Shaping a nanobody against a cyanobacterial PIN domain

The target is a PIN domain-containing protein from Cyanobacteriota: MKIPNSPIILDACCILNFYASDHFLEILLAINAQFYVTLVVQEKELQKLQKQKNNDNQEMNVLEIAIAQELLKVVDFESEEEAELFVNYAFQIDDGEAASCAIAVSRGWAIATDDRRAISFIKSEELSLEILSTLDLIKYWSEAANLDSLELREVLEVIRVEGRYVPHKSHPLHSWWETAINIS

The starting binder is a 123-residue nanobody: EVQLVESGGGLVQAGGSLRLFCAASGFTFSSIAMSWLRQAPGKRREWVALIRSNGRTFFADSVKDRFTISRDNAKNTVSLQMNSLKPEDTAIYFCARLTKDEDDDYPPVGLYWGQGTQVTVSS

This is the structural model for those sequences.
Amino acid sequence: MKIPNSPIILDACCILNFYASDHFLEILLAINAQFYVTLVVQEKELQKLQKQKNNDNQEMNVLEIAIAQELLKVVDFESEEEAELFVNYAFQIDDGEAASCAIAVSRGWAIATDDRRAISFIKSEELSLEILSTLDLIKYWSEAANLDSLELREVLEVIRVEGRYVPHKSHPLHSWWETAINIS
Amino acid sequence: EVQLVESGGGLVQAGGSLRLFCAASGFTFSSIAMSWLRQAPGKRREWVALIRSNGRTFFADSVKDRFTISRDNAKNTVSLQMNSLKPEDTAIYFCARLTKDEDDDYPPVGLYWGQGTQVTVSS
Repeated sequence: MKIPNSPIILDACCILNFYASDHFLEILLAINAQFYVTLVVQEKELQKLQKQKNNDNQEMNVLEIAIAQELLKVVDFESEEEAELFVNYAFQIDDGEAASCAIAVSRGWAIATDDRRAISFIKSEELSLEILSTLDLIKYWSEAANLDSLELREVLEVIRVEGRYVPHKSHPLHSWWETAINIS
Repeated sequence: EVQLVESGGGLVQAGGSLRLFCAASGFTFSSIAMSWLRQAPGKRREWVALIRSNGRTFFADSVKDRFTISRDNAKNTVSLQMNSLKPEDTAIYFCARLTKDEDDDYPPVGLYWGQGTQVTVSS
């Protein structure tokens, strides 16, 4: 799997699964790309996570650390063109994914998403977007960090249980995931 | 059932002002981005303005600095204040809600539109 030379916008599901894995910062650091999340996603999906995970006002949770260190940057629309793209896309996909697509199309960035509806929309509208999955990024990180098979299984099991994530049978990495999670 | 009812259209002279209203029902209004669109005779429907649930607003270049969009979450209404109107603003104006993942288990049939309200700007 090849990491794009462009920035990558992460959808909520990718961020939540990285967070659940307990390797959030390590995954972002292992990948030589600038990661973004839209303000739309942050306001609707991630604020609840921050409130639930950080009850100590003296400590930053790992998502706040990633943002403070600019490993993950928050981005919003910078033009009326991006707002118009958002409106057009949000007729067919949810507003979080519509915002991510609008910015990615406008700026020539890649998008990381596992939402089959958003992926199908990107393909049917022939948007020239590079699409990555949570598993694409996890696999890349696991290889760069030299995780052994038991370590990788543990990471995927946490994502499956805590992130409630199971790849669909049509996912390009479905057989990789099946092999890795079922190591005996 | 989702319903969007536009009102406030009419005939106005160039340079005048008009305020459109949209009454919304059948969904959780405060969490949904709302938009105004318009369609002039013989032309495609075009985007006019967007207001997101956080209150942030965006406008098409053709109406920027002349139109203002606002929402009242207590009354489930969106309004469009149109100032310095021009004959090219003549159109049917539609209030639209945007898709949200939480609305159903499979892709929505499409955007929910009102019946529209006619705005006619005479020269």

The site is mostly helical. The target offers a hydrophobic patch around Phe86, Val87, Ala90 and Phe91, along with charged residues such as Lys44, Asp76 and Glu80. The nanobody meets it with its three CDR loops and part of its framework. Numbering runs sequentially along each chain, without an antibody scheme.

Each design makes one substitution in the parent sequence, the best nanobody so far. All structures and binding effects here are computed, and however plausible, none has been measured.

Problem: Binder Leu50, in CDR2, rests against target Phe86 and Val87. What happens on changing leucine 50 to valine?

Solution: The design is expected to be a much weaker binder, and it has no reliable predicted pose. Valine is hydrophobic but shorter, so it may fail to fill the space against the helix.

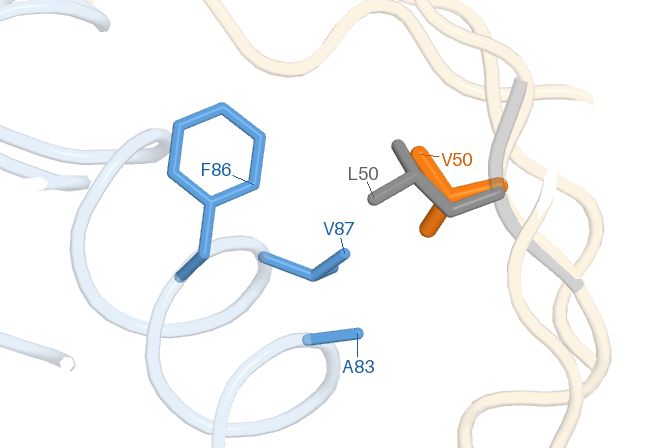
Leucine 50 to valine is overlaid on the parent's pose, with the old side chain gray, the new one orange, and target Ala83, Phe86 and Val87 blue. These views use one predicted model apiece and draw its polar contacts as dashes; the text follows the consensus of the predictions, so the two can differ.

Problem: Binder Pro107, in CDR3, makes no lasting contact with the target. What does proline 107 to tyrosine do?

Solution: A far weaker binder is expected, with its placement uncertain. No lost contact explains this, though proline's rigid ring may help shape the loop.

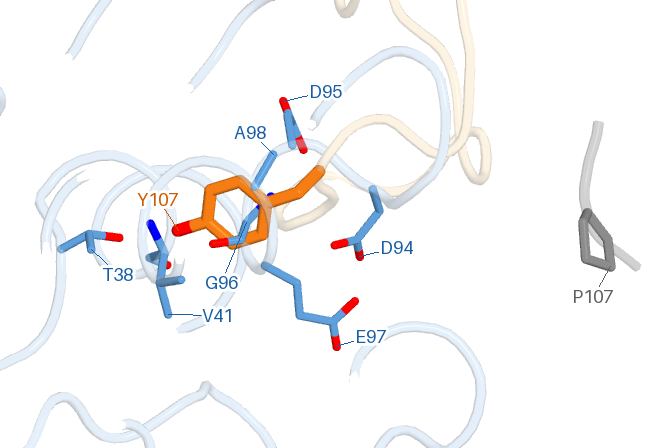
Proline 107 to tyrosine is overlaid on the parent's pose near target Asp94, Asp95 and Glu97.

Problem: In CDR2, Arg56 forms a salt bridge with target Asp76 and a hydrogen bond to the backbone of target Phe77. How does arginine 56 to histidine fare?

Solution: This is expected to be a much weaker binder, and no dependable complex emerges. Histidine is shorter and mostly neutral, so it probably cannot replace the charge pair.

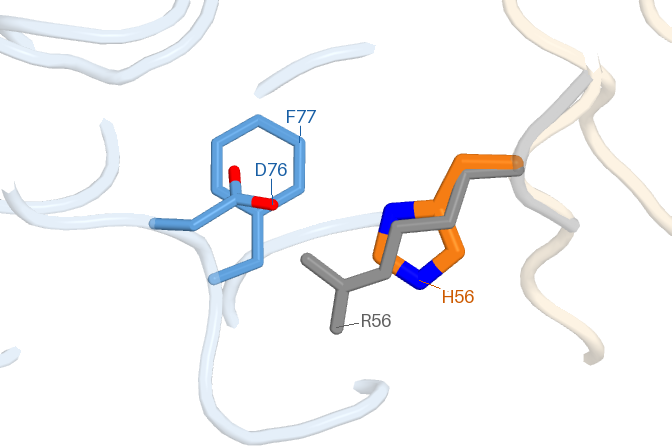
Arginine 56 to histidine appears on the parent's pose beside target Asp76 and Phe77.

Problem: With the same links to target Asp76 and Phe77 in play, what about arginine 56 to phenylalanine?

Solution: Again the expectation is a far weaker binder with no clear pose. Phenylalanine's side chain has neither a charge nor a hydrogen bond donor, and both results suggest that this spot needs arginine's long, positive reach.

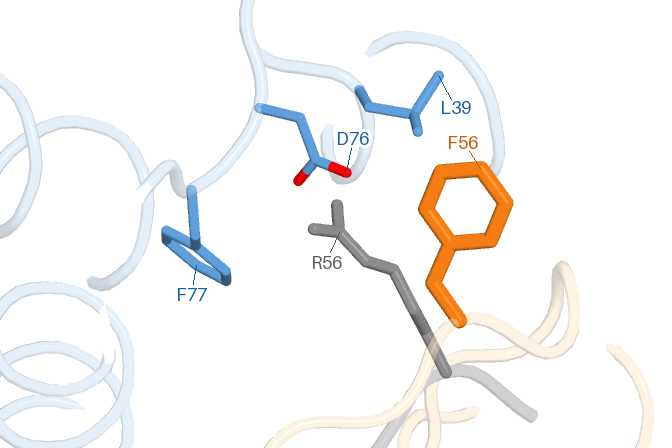
Arginine 56 to phenylalanine is shown with target Leu39, Asp76 and Phe77.

Problem: Another CDR2 residue, Arg52, also makes a salt bridge with target Asp76. What follows from arginine 52 to threonine?

Solution: The result is expected to be a much weaker binder, and its position on the target is unresolved. A short, neutral side chain likely cannot engage this acidic part of the site.

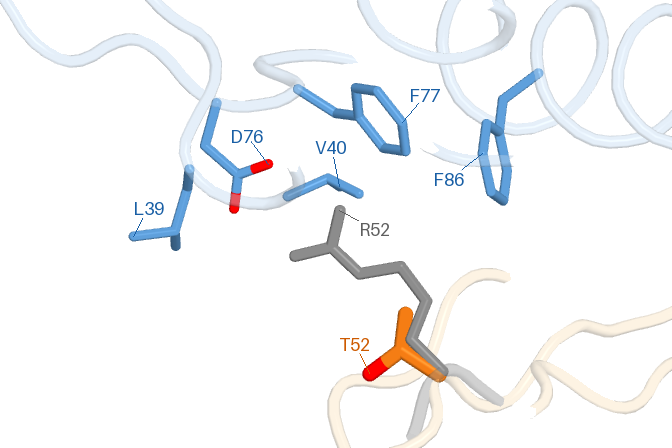
Arginine 52 to threonine is laid onto the parent's pose near target Asp76, Phe77 and Phe86.

Problem: Back at binder Leu50, which lies against target Phe86 and Val87, what is the effect of leucine 50 to phenylalanine?

Solution: A much weaker binder is expected, without a trustworthy pose. Since smaller valine also fares badly, the position seems to need leucine's size and shape as well as its hydrophobicity.

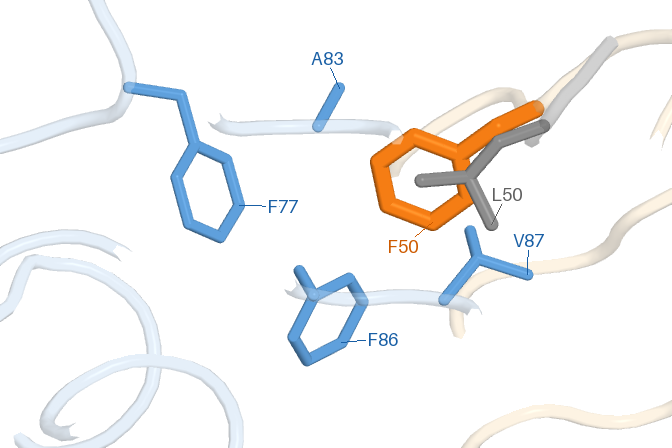
Leucine 50 to phenylalanine is shown among target Phe77, Ala83, Phe86 and Val87.

Problem: In CDR3, Thr99 hydrogen bonds to the backbone of target Ala90 through both its backbone and its side chain, and touches target Ile93. What comes of threonine 99 to glutamate?

Solution: The design is expected to be a far weaker binder and cannot be placed reliably. Glutamate lacks the donating hydroxyl and probably brings negative charge too near a backbone carbonyl.

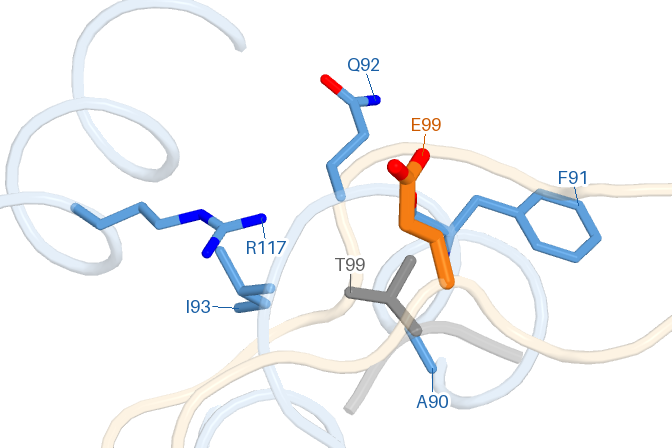
Threonine 99 to glutamate is overlaid on the parent's pose by target Ala90, Ile93 and Arg117.

Problem: Binder Phe58, in CDR2, leans on target Phe77 and Ala83. How does phenylalanine 58 to glutamate compare?

Solution: Expect a much weaker binder, with no settled pose. A carboxylate is likely a poor replacement for an aromatic ring on this nonpolar surface.

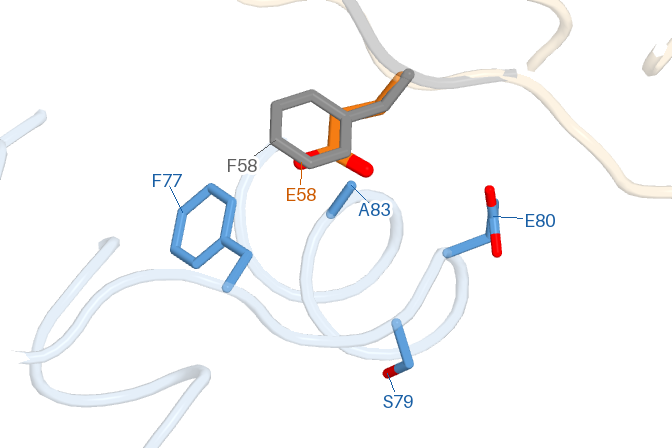
Phenylalanine 58 to glutamate appears on the parent's pose with target Phe77, Glu80 and Ala83.

Problem: In CDR3, Lys100 only grazes target Asp94. What happens with lysine 100 to serine?

Solution: This is expected to be a much stronger binder, and it replaces the start as the parent sequence. Serine just brushes target Lys44, Asp94 and Asp95. Elsewhere, binder Tyr106 gains contact with target Arg117, while binder Asp101 comes near the like charges of target Glu45 and Asp95. A small residue may let the loop settle closer, outweighing that repulsion.

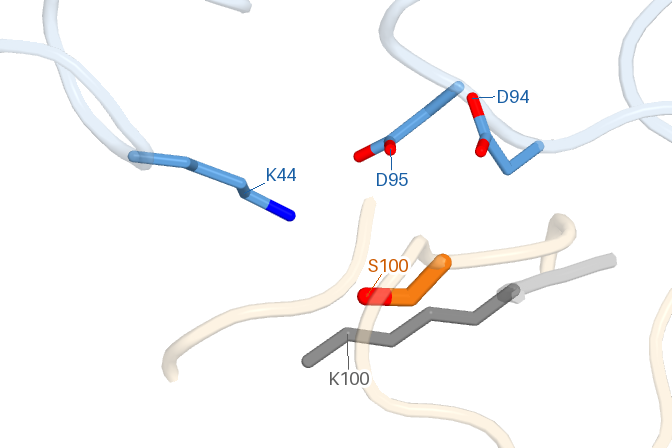
Lysine 100 to serine is shown with target Lys44, Asp94 and Asp95.

Problem: The binder's new Ser100 lightly touches target Lys44, Asp94 and Asp95. What does serine 100 to tyrosine do?

Solution: It is expected to give a far weaker binder, with an uncertain pose, so serine stays. Both tyrosine and lysine trail serine, which suggests there is little room here.

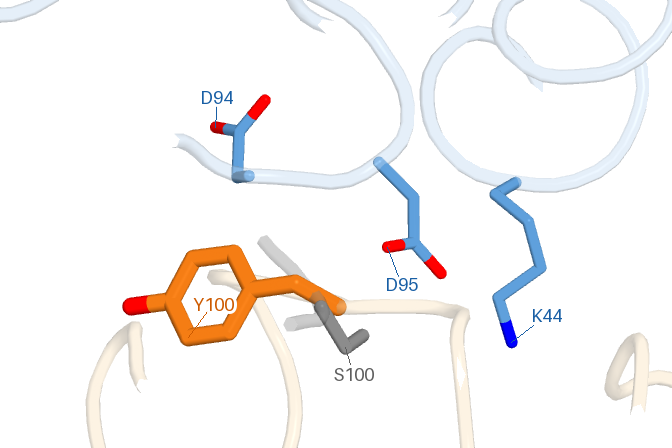
Serine 100 to tyrosine is drawn beside target Lys44, Asp94 and Asp95.

Problem: Binder Phe59, in CDR2, hydrogen bonds through its backbone to target Glu80. What about phenylalanine 59 to tyrosine?

Solution: Predicted binding is about the same, and the parent sequence is kept. The backbone bond persists, so the added hydroxyl probably has little bearing on the interface.

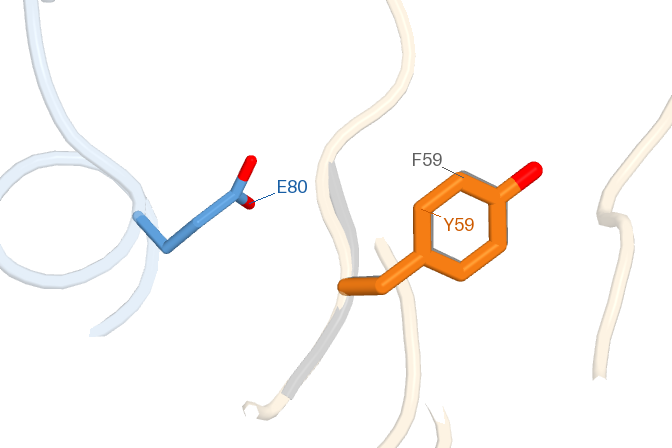
Phenylalanine 59 to tyrosine is shown next to target Glu80.

Problem: In CDR1, Ala33 sits against target Phe86. How does alanine 33 to glutamate fare?

Solution: A stronger binder is expected, and the substitution is carried forward. Glutamate still touches target Phe86 and also reaches target Lys44, lying against it and forming a salt bridge. That gain appears to outweigh the nearby negative charge of target Asp95.

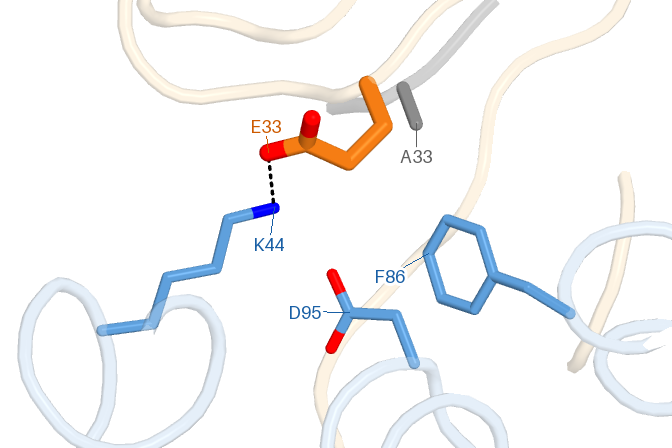
Alanine 33 to glutamate is shown among target Lys44, Phe86 and Asp95.

Problem: Binder Arg52 now pairs with target Asp76 and rests on target Phe77. What follows from arginine 52 to glutamate?

Solution: The design is expected to be a much weaker binder, and no convincing complex is predicted. Reversing the charge likely turns attraction to target Asp76 into repulsion.

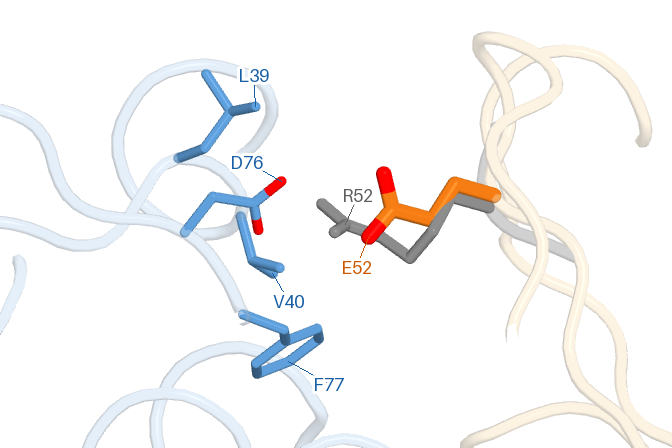
Arginine 52 to glutamate is laid onto the parent's pose near target Val40, Asp76 and Phe77.

Problem: In CDR2, Ser53 makes only glancing contact with target Glu43. What is the effect of serine 53 to isoleucine?

Solution: This design is expected to be a stronger binder and becomes the parent sequence. Isoleucine lies against target Lys44, while binder Arg52 leaves target Phe77 and gains a salt bridge with target Glu43. Lysine's hydrocarbon stem can suit a nonpolar neighbor, so the new packing and the new charge pair may both contribute.

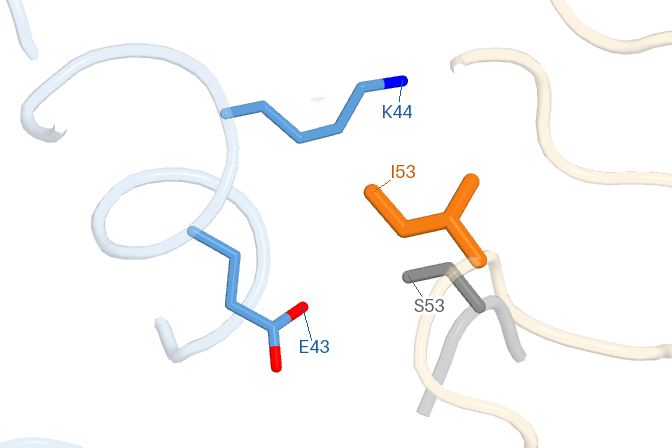
Serine 53 to isoleucine is shown with target Glu43 and Lys44.

Problem: With binder Arg52 bridging to target Glu43, what comes of arginine 52 to lysine?

Solution: A far weaker binder is expected. Lysine pairs with target Asp76 instead and touches target Phe77. Binder Phe58, Leu98 and Ser100 gain contacts, but binder Ser31 and Asn54 lose their hydrogen bonds to target Lys44 and Glu43, and binder Glu33 leaves target Phe86. Alongside threonine and glutamate, this suggests that the position needs arginine's broad guanidinium group as well as its charge.

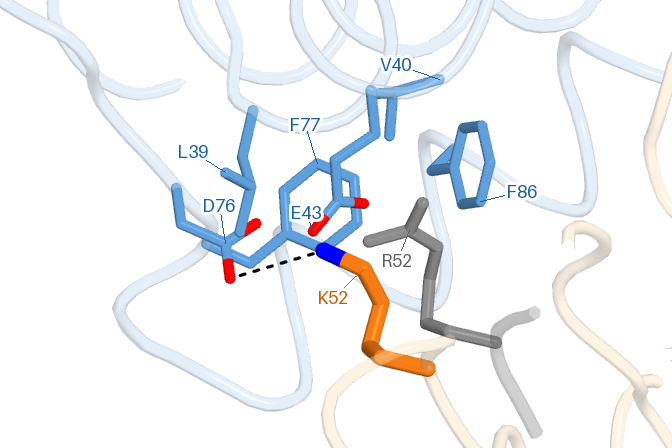
Arginine 52 to lysine is drawn with target Glu43, Asp76, Phe77 and Phe86.

Problem: Binder Leu98, in CDR3, nestles against target Phe86, Val87 and Ala90. How does leucine 98 to phenylalanine compare?

Solution: It is expected to be a comparable binder, and leucine stays. The ring keeps those contacts and reaches target Asp95, and CDR2 gains some packing. However, hydrogen bonds from binder Phe59 to target Glu80 and from the binder's Thr99 side chain to target Ala90 disappear. The gains and losses may cancel.

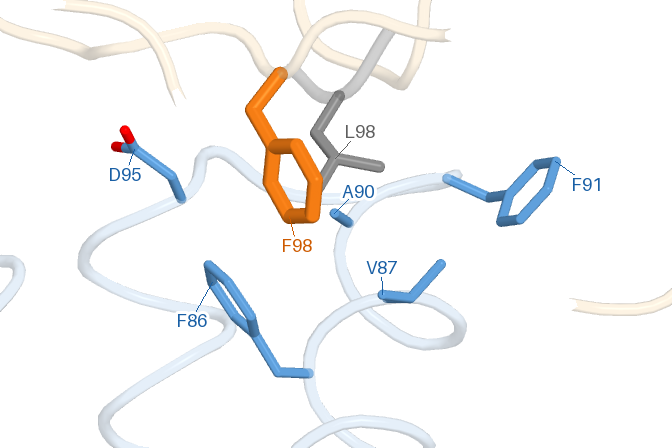
Leucine 98 to phenylalanine is shown by target Phe86, Val87, Ala90 and Asp95.

Problem: Binder Glu33 pairs with target Lys44, touches target Phe86 and lies near target Asp95. What happens with glutamate 33 to glycine?

Solution: The expectation is a much weaker binder. Glycine holds no consistent contact, and binder Ser31 loses its backbone hydrogen bond to target Lys44. Less crowding of negative charges, here and at binder Asp101, apparently cannot make up for the missing side chain.

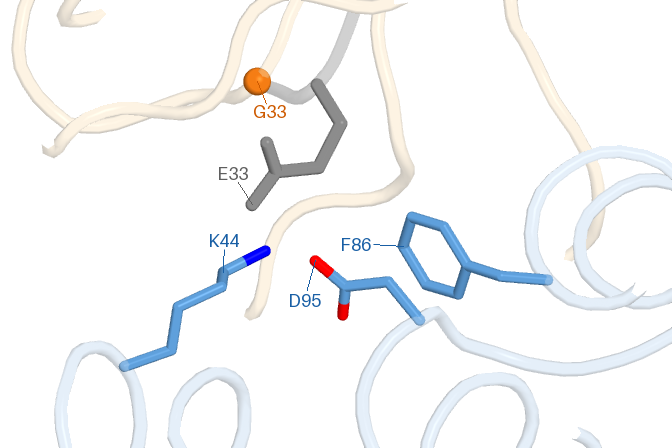
Glutamate 33 to glycine is shown with target Lys44, Phe86 and Asp95.

Problem: Starting from the same contacts with target Lys44 and Phe86, what does glutamate 33 to histidine do in the binder?

Solution: Binding is expected to be essentially unchanged, so glutamate is retained. Histidine touches target Phe86 and Asp95 and hydrogen bonds to the latter. The salt bridge to target Lys44 goes, as does the one from binder Arg52 to target Glu43. Since alanine and glycine do worse, the position seems to reward touching target Phe86 while reaching a polar partner.

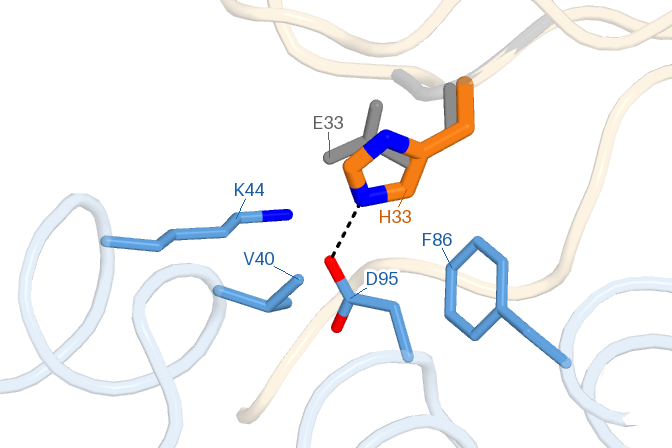
Glutamate 33 to histidine is drawn among target Val40, Lys44, Phe86 and Asp95.

The best design in the series combines lysine 100 to serine, alanine 33 to glutamate and serine 53 to isoleucine. It is expected to be a much stronger binder than the start, and its interface is predicted with confidence.

Its sequence is: EVQLVESGGGLVQAGGSLRLFCAASGFTFSSIEMSWLRQAPGKRREWVALIRINGRTFFADSVKDRFTISRDNAKNTVSLQMNSLKPEDTAIYFCARLTSDEDDDYPPVGLYWGQGTQVTVSS

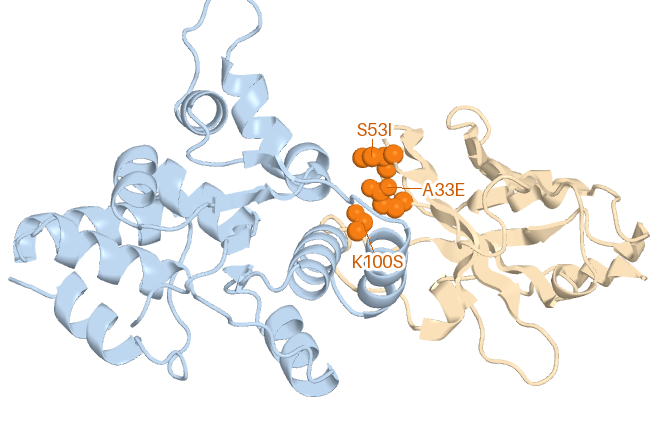
The final complex shows the target in pale blue and the binder in pale orange, with side chains that differ from the start as orange spheres.

For this target, the predictions favor a closely fitted hydrophobic center. On the binder, that means leucine at 50, phenylalanine at 58, and leucine or phenylalanine at 98, covering the target from Phe77 to Ala90. Framework Leu37, Trp47 and Trp113 add packing, though no design varies them.

Around that center, they favor binder arginines at 52 and 56 facing target Glu43 and Asp76, and threonine at 99 bonding to the target backbone. Near target Lys44, the binder does best with isoleucine at 53, glutamate or histidine at 33, and a small serine at 100.

The predictions argue against replacing either arginine, even with lysine at 52, and against resizing Leu50, putting glutamate at 58 or 99, adding bulk at 100 or stripping the side chain from 33. They also favor proline over tyrosine at binder position 107, a reminder that a residue can matter without a steady contact of its own.